The surface covered by this antibody Fv lay across helix, strand and loop on large subunit ribosomal protein L18e from Caldiarchaeum subterraneum. It was largely polar, with a glycine turn and an arginine near its centre, flanked by glutamines, lysines and acidic side chains. Nothing was tested at the bench: all structures and effects on binding were computed.

Target sequence: MQAEITIRKLGGKTRFAKRLLKELRRSRRSTREVNISRLQRNTMDNEVVFVPGKVLGQGSLTKKLTVGAFSFSQSAIQKIQKAGGRALLLEEFLREFGKGSGVRIIG

Starting antibody: VH: QVQLVQSGAEVKKPGASVKVSCKAFGYTFTIYPIHWVRQAPGQGLEWVGWIFPQTGITNYAQKFQGRVTMTRDTSISTAYMELSRLRSDDTAVYYCARNKSANYGLGIWGQGTMVTVSS VL: DIQMTQSPSSVSASVGDRVTIACRASESISKFLNWYQQRPGKAPQLLIYAASNLQSGVPSRFSGSGSGTDFTLTINSLQPEDFATYYCQQSSSSSSTFGGGTKLEIK

Backbone model:
């Protein structure tokens, strides 16, 4: 409920917002889990990515990323920040990137 | 209205320590790292390090490893940089700065804090 | 740490001139180089990020180019307010490094 309202408010009617609403409903039924190792393999330095699920801490990260997600493990946050990047929950991510321009979805 | 406001000028003797504060306004303090950059009189910019306020994780330039400590107090949205065993060549203006969005360029700067180390 | 070598250390030019400033990294930093302008007694101001992107509010006479190890800042049709010191900065790794600066002086 709150997450859906946030997506509509901050994401508007963009394709990105519609995609996040679809993934949010899916995530509540079947939680996606994406480890740090997948972020390392599937990104480029300085990318902005969104994981429609939970980011877990397994693996190593050397890429500076801005990562949005529905949730993070504590170890995932630490690894993202140690590489110089940011870990953002949904609301803060959407305040910066709500129109989806330049954002990749991973998961 | 995003801004960083630093503590006032300090005069120190060699061997002492100095602690500079940087108070953040107008944004969620915990989601951006705070960088510290110094500039000796007539000299260039020198990166000292950064701290992530959420976790307290730091990264220091090699030159300052062992002499600098960066901390924060998230309850008052304030970052700190402490430099110990001061020498005369630590005389500089010390800036805190934050990146602007994902680009990681330092787009928001404090006003600077002059630290003078003299005998 | 990645070393950043900036040249020239100073340049003398007239209003209306075109000026170029070079920055070289000791290893590839892809496009993750930023340019700053600093007027005397003032904090630095971000001009260009990710090699070629103008920061909001920066006049179009400023441009940046380069990738890998070699980067340039170009100022077309120099204005009186452009007499300042310019710094490059790498933001590719979790740490950061500034170049030594280039002082742009009126002829």

Binder residues are marked HC for heavy chain or LC for light chain, and unmarked residues belong to the target. Numbering runs sequentially along each chain.

In the starting model, CDR-H1 faced Arg86, Leu88 and the helical glutamates Glu92 and Glu96. CDR-H2 covered Gln78, Gln81 and Lys82 on another helix, with HC Phe52 lying over the turn at Gly84 and Gly85. CDR-H3 reached from Glu96 and Phe97 to Lys64 and Thr66, while the light chain met Asp45, Asn46, Lys64 and Ala83. Each candidate was made from the best design so far, the incumbent, and compared with it.

The first candidate, HC Ile31Thr/Ile57Val, was predicted to be harmful. HC Ile31 had rested against Leu88 and Glu92; threonine gave up that packing and made a backbone hydrogen bond to Arg86. At HC 57, the shorter valine met Lys82 instead of Gln78. Both changes removed nonpolar surface, a plausible cost, although their effects could not be separated.

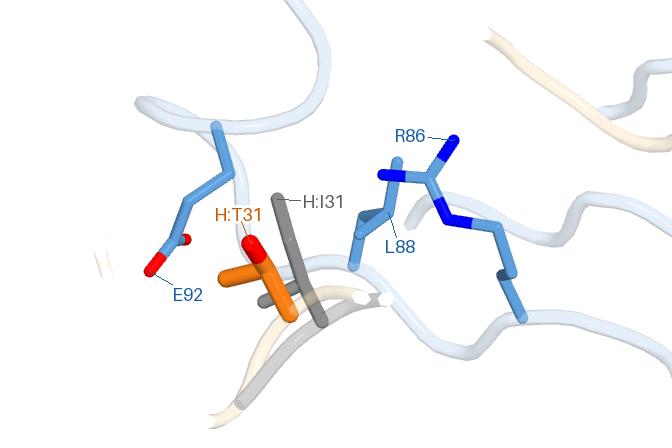
HC Ile31Thr near Arg86, Leu88 and Glu92, with the old side chain in gray, the new one in orange and target residues in blue. Here and below, any dashes link polar atoms that lie close in one sampled model; some don't hold up in repeat predictions, and the text doesn't count them.

HC Thr28Arg/LC Ser92Tyr was expected to enhance affinity and became the incumbent. At HC 28, a hydrogen bond to Glu92 became a salt bridge, pairing a long, positive side chain with the acidic helix. In CDR-L3, serine had only grazed Asp45 and Lys64, whereas tyrosine lay against Asp45 and bonded to Asn46 through its backbone. Either change could have supplied the gain.

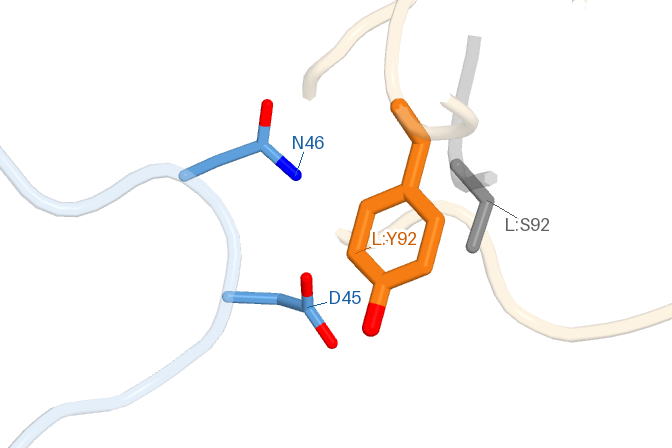
LC Ser92Tyr beside Asp45 and Asn46.

HC Pro33Leu/Thr55Glu was predicted to be very harmful. HC Pro33 had skimmed Arg86, and HC Thr55 had both packed against Gln81 and hydrogen-bonded to it. The candidate could not be placed reliably on the target, so its new contacts were unknown. Losing proline's backbone restraint or putting a longer, charged group against the helix might have been responsible.

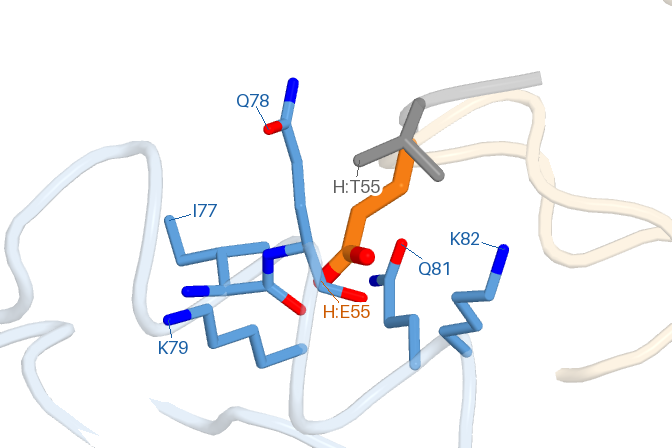
HC Thr55Glu laid onto the incumbent's pose, near Gln78, Gln81 and Lys82.

The single change HC Trp50Leu was expected to reduce affinity. Tryptophan had covered Gly84, but leucine made no lasting contact, and nearby HC Phe52 lost its packing against Arg86. The broad indole probably both reached the target and supported its aromatic neighbour.

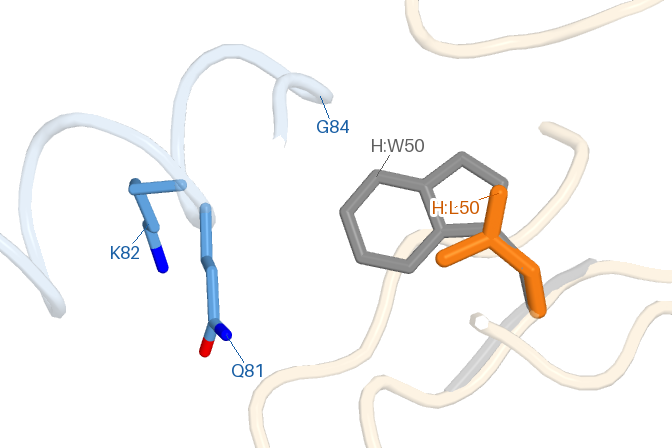
HC Trp50Leu with Gln81, Lys82 and Gly84.

For HC Phe52Gly, a large reduction in affinity was expected. The phenyl ring had spanned Gln81, Gly84, Gly85 and Arg86, and without it no dependable binding arrangement emerged. Glycines leave their backbone exposed for a flat ring to lie on, which likely made phenylalanine well suited to this turn.

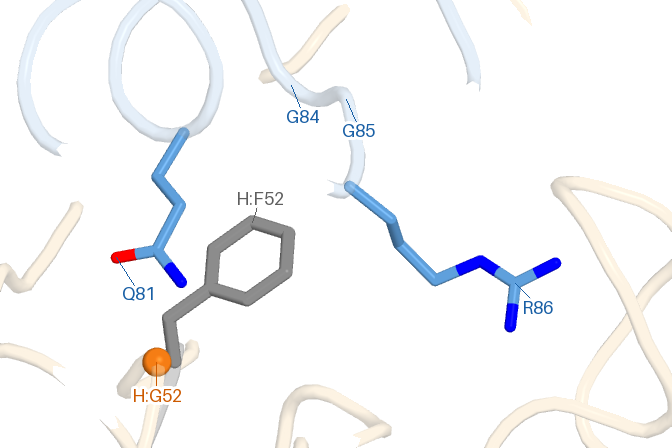
HC Phe52Gly over Gln81, Gly84, Gly85 and Arg86.

The reversion LC Tyr92Ser was predicted to be harmful. Serine kept neither the packing against Asp45 nor the backbone hydrogen bond to Asn46, and HC Ile57 lost contact with Gln81. Because HC Arg28 remained, this comparison isolated a contribution from the tyrosine in this incumbent.

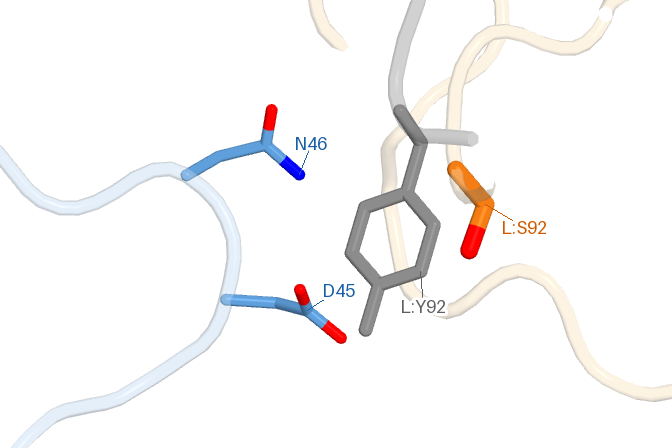
LC Tyr92Ser next to Asp45 and Asn46.

HC Ile31Met/LC Tyr92Val was expected to reduce affinity. Methionine retained isoleucine's contact with Glu92, reached Leu88 and added a backbone hydrogen bond to Arg86. Valine kept the backbone bond to Asn46 but no longer covered Asp45. That loss, or the cost of ordering a flexible methionine, may have outweighed the added contacts.

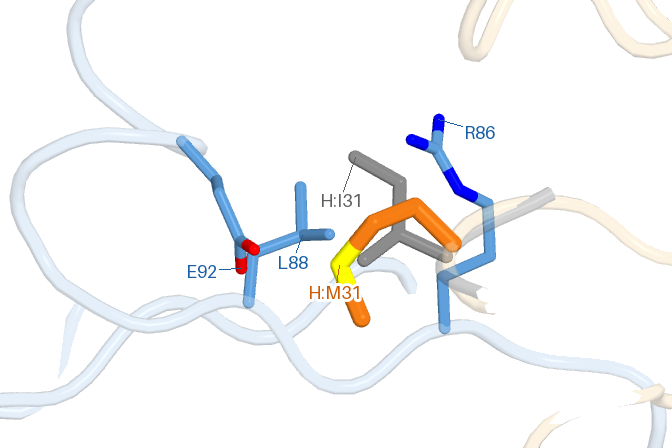
HC Ile31Met among Arg86, Leu88 and Glu92.

The prediction for HC Gln54Trp/Ser101Met was that it would be severely harmful. Glutamine's hydrogen bond to Gln81 disappeared, and tryptophan merely brushed Ile77 and Gln81. Methionine, like the serine before it, hardly engaged Arg86 or Glu96. The binder also shifted on the target, suggesting that a useful polar pairing had been traded for bulk that found nowhere to settle.

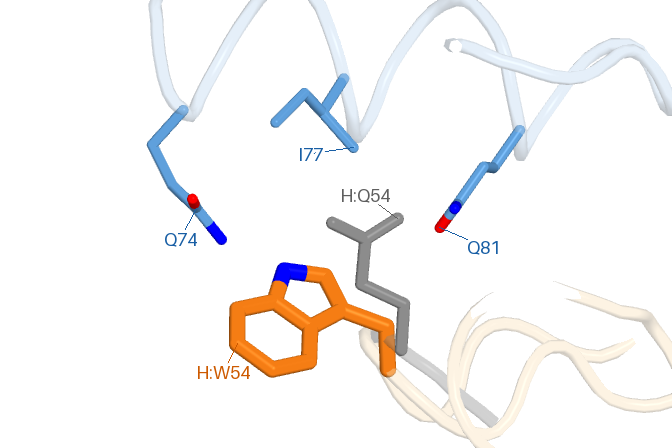
HC Gln54Trp near Gln74, Ile77 and Gln81.

HC Arg28Asn/LC Phe32Tyr was predicted to be harmless but no improvement, so the incumbent stayed. Asparagine replaced the salt bridge to Glu92 with a hydrogen bond, and tyrosine sat against Asn46 as phenylalanine had. Unless the two changes offset one another, a neutral polar partner served Glu92 about as well as a charged one.

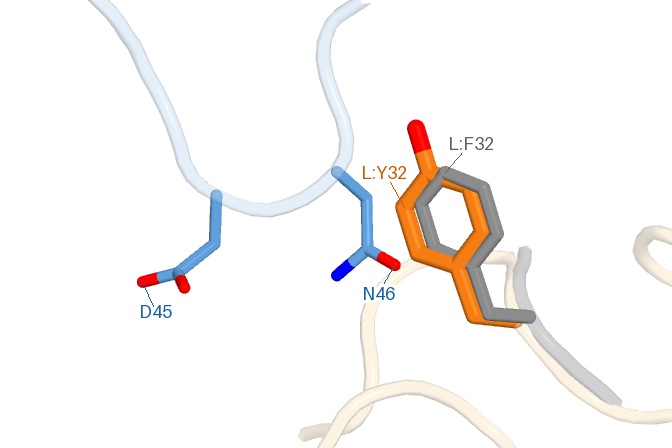
LC Phe32Tyr alongside Asp45 and Asn46.

Reduced affinity was expected from LC Ser94Tyr. Serine had been at the margin of Lys64, Ala83 and Gly84, and the much larger tyrosine still made only glancing contact with Ala83 and Gly84. The ring gained no firm packing, but the contacts did not explain why it did worse.

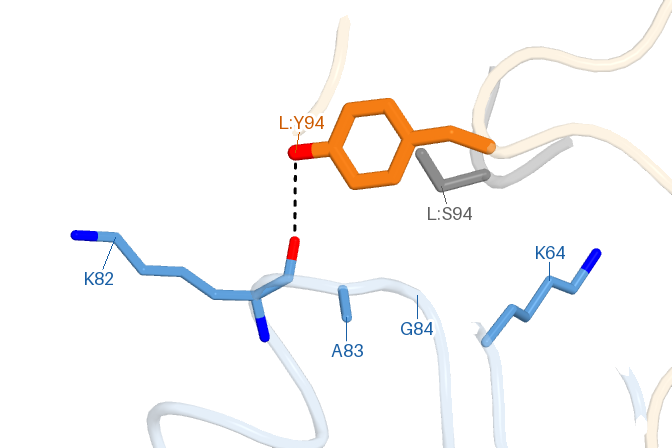
LC Ser94Tyr with Lys64, Lys82, Ala83 and Gly84.

HC Trp50Tyr/Asn103Glu was predicted to be highly harmful. In the incumbent, HC Trp50 covered Gly84, while HC Asn103 in CDR-H3 hydrogen-bonded to Thr66 and the backbone of Asn46. The candidate's placement was too uncertain to interpret. Glutamate lacks asparagine's hydrogen-bond donor and tyrosine offers less ring surface than tryptophan, so either could have contributed.

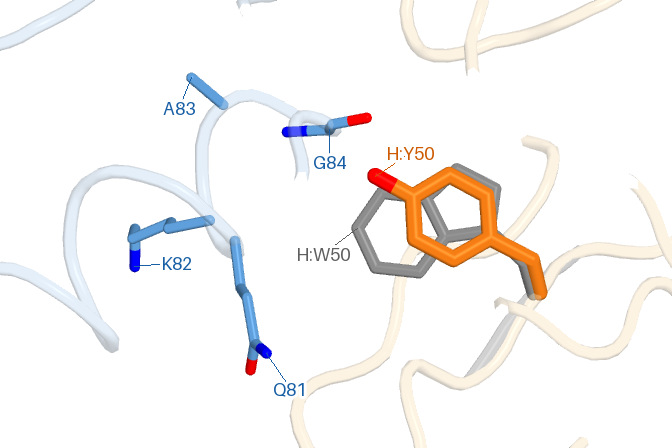
HC Trp50Tyr superimposed on the incumbent's pose, beside Gln81, Lys82, Ala83 and Gly84.

HC Phe52Gly/LC Ser93Thr was expected to reduce affinity sharply. LC Ser93 had scarcely reached Lys64, whereas HC Phe52 had covered the glycine turn. No trustworthy complex was obtained. Removing the ring had done the same by itself, so this candidate said little about threonine except that it offered no rescue.

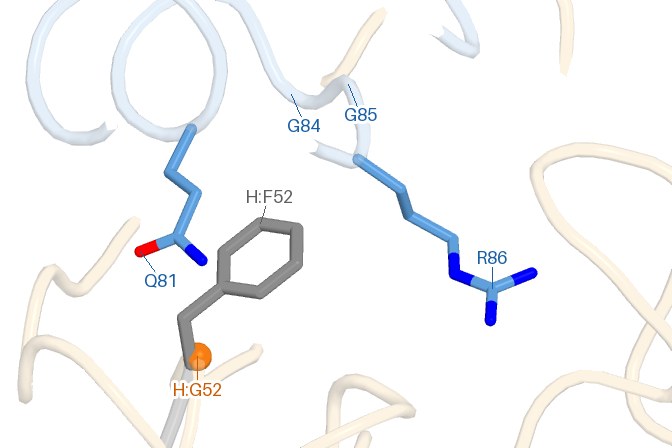
HC Phe52Gly laid onto the incumbent's pose, with Gln81, Gly84, Gly85 and Arg86.

On its own, HC Pro33Leu was predicted to be very harmful. Proline's faint contact with Arg86 could hardly explain why the leucine variant lacked a well-defined position on the target. More likely, proline shaped CDR-H1 or fitted a space that leucine could not. This change was enough to account for the earlier result with HC Thr55Glu, leaving the glutamate's own effect unknown.

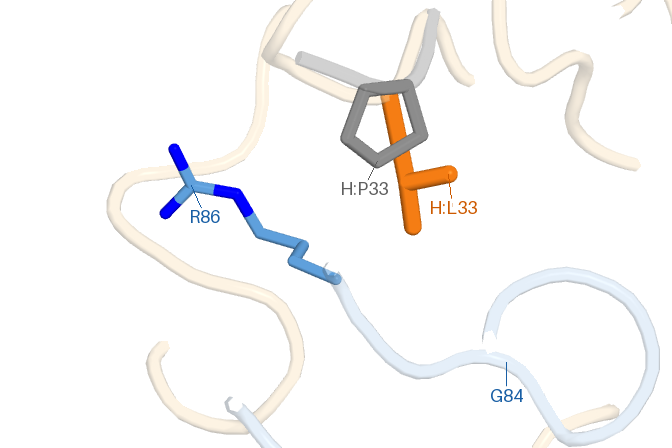
HC Pro33Leu overlaid on the incumbent's pose, near Gly84 and Arg86.

With HC Ile57Leu/LC Ser94Met, affinity was expected to be greatly reduced. Isoleucine had nestled against Gln78, Gln81 and Lys82, while LC Ser94 was peripheral. The new complex was too uncertain to yield contacts. Leucine's different branching may have fitted the helix poorly, but a larger residue at LC 94 had already been unfavourable, so neither change could be singled out.

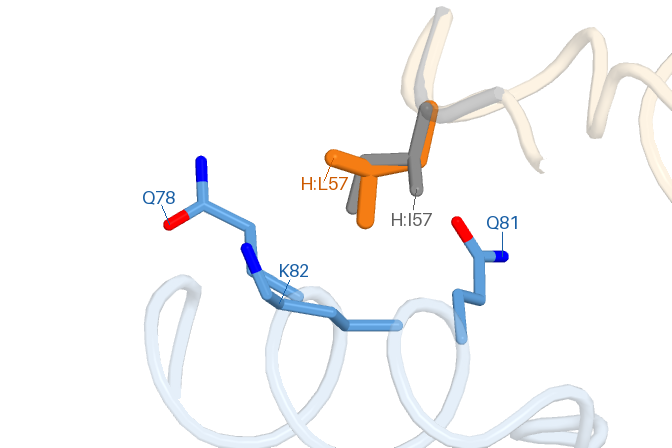
HC Ile57Leu placed on the incumbent's pose, against Gln78, Gln81 and Lys82.

HC Tyr32Trp/Asn99Ile was predicted to be helpful, and both changes were carried forward. Tyrosine had packed against Arg86 and hydrogen-bonded to Glu96; tryptophan packed against both. In CDR-H3, asparagine had made no persistent contact, whereas isoleucine reached Arg86. Charged residues also offer packing surface, through their methylene groups and arginine's flat guanidinium, and the pair probably gained by covering more of it.

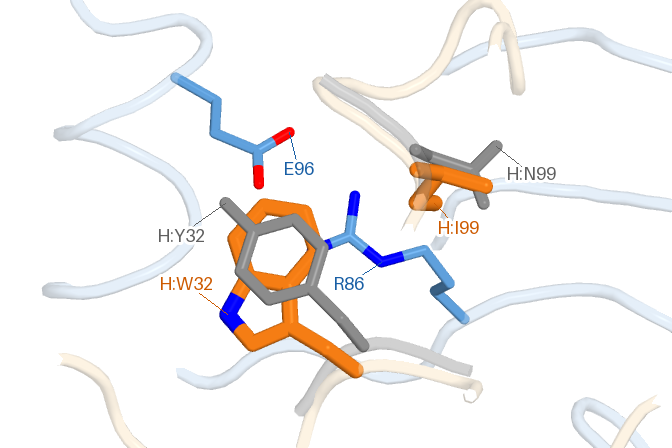
HC Tyr32Trp/Asn99Ile around Arg86 and Glu96.

In this new background, LC Tyr92Ser was predicted to be harmless, with no gain to displace the tyrosine-bearing incumbent. Packing against Asp45 was lost again, but this time serine preserved the backbone hydrogen bond to Asn46, and HC Arg28 added packing against Glu92. Those differences might explain why the same reversion had been costly before and was tolerated here.

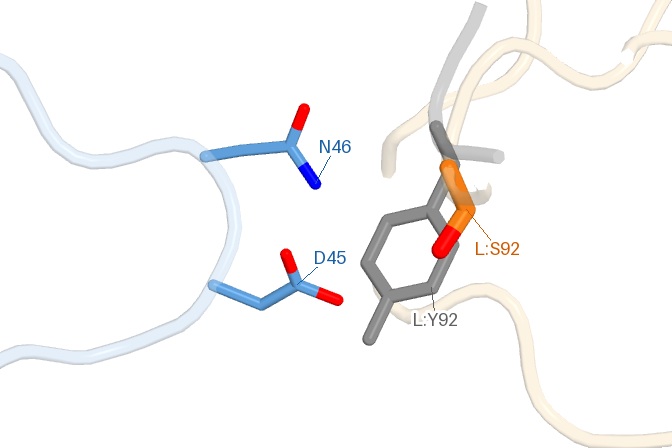
LC Tyr92Ser facing Asp45 and Asn46.

HC Ser101Pro was expected to enhance affinity, and the candidate became the incumbent. Serine had only skirted Arg86 and Glu96, but proline settled against Glu96. Its neighbour HC Ala102 gained a backbone hydrogen bond to the same glutamate, and LC Tyr92 added packing against Asn46. Besides supplying a compact nonpolar ring, proline may have held CDR-H3 in a shape suited to that bond.

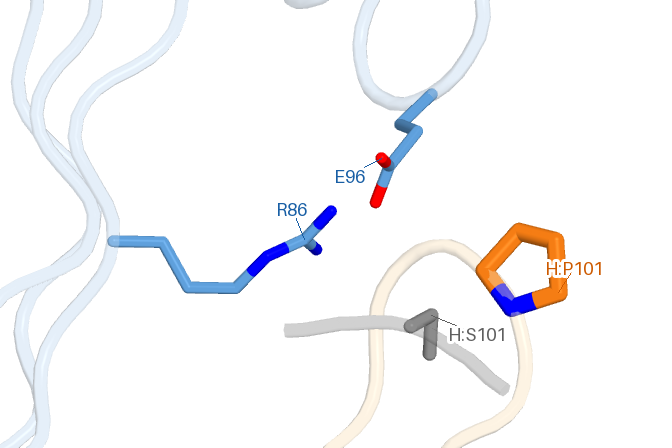
HC Ser101Pro beside Arg86 and Glu96.

HC Ala102Gly/Tyr104His was expected to leave affinity about the same and was not adopted. Glycine kept the backbone bond to Glu96 but lost alanine's contact with Phe97. Tyrosine had lain against Lys64 and Arg86 and hydrogen-bonded to Thr66; histidine instead packed against Asn46 and bonded to it. The new interactions may have balanced those given up.

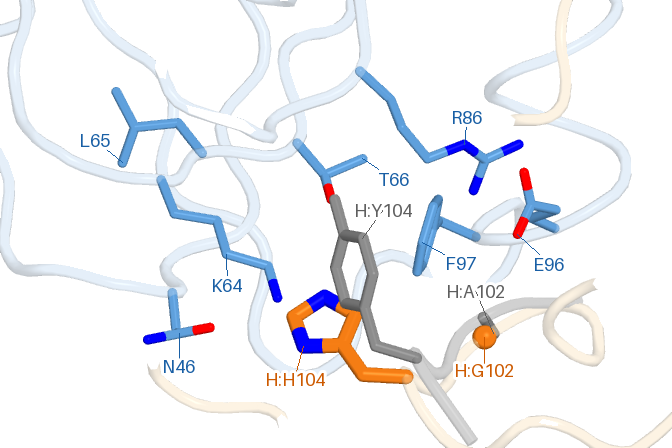
HC Ala102Gly/Tyr104His with Asn46, Lys64, Thr66, Arg86, Glu96 and Phe97.

The best design overall carried HC Thr28Arg/Tyr32Trp/Asn99Ile/Ser101Pro and LC Ser92Tyr. Together these changes were expected to enhance affinity greatly over the start, and the interface was modelled with confidence.

Final antibody: VH: QVQLVQSGAEVKKPGASVKVSCKAFGYRFTIWPIHWVRQAPGQGLEWVGWIFPQTGITNYAQKFQGRVTMTRDTSISTAYMELSRLRSDDTAVYYCARIKPANYGLGIWGQGTMVTVSS VL: DIQMTQSPSSVSASVGDRVTIACRASESISKFLNWYQQRPGKAPQLLIYAASNLQSGVPSRFSGSGSGTDFTLTINSLQPEDFATYYCQQSYSSSSTFGGGTKLEIK

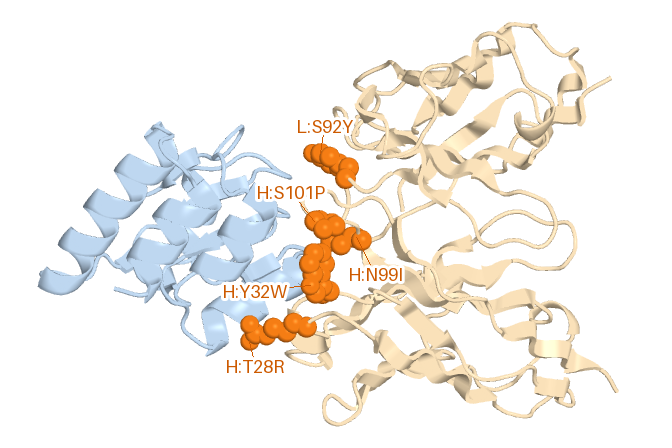
The whole final complex, with the target in pale blue, the binder in pale orange and side chains that differ from the start as orange spheres.

The predictions favoured a binder that laid aromatic and nonpolar side chains over this polar surface. At the centre, that meant HC Trp50 and HC Phe52 on the glycine turn, the pair HC Trp32 and HC Ile99 against Arg86, and HC Pro101 against Glu96, with a backbone hydrogen bond from HC 102. Along the Gln81 helix, the preferred designs kept hydrogen-bonding side chains at HC 54 and HC 55 and isoleucine at HC 57. They also kept HC Ile31 and HC Asn103, although all five positions were changed only in combinations.

The edges allowed more choice. Glu92 accepted arginine or asparagine at HC 28, and Asn46 accepted phenylalanine or tyrosine at LC 32, at least when those changes came together. Histidine could stand in at HC 104 alongside glycine at HC 102, and tyrosine at LC 92 helped in one background but was dispensable in another. The predictions argued most clearly against shrinking the CDR-H2 aromatics, replacing HC Pro33 with leucine despite its slight contact, and adding bulk that found no surface to pack against, as at LC 94.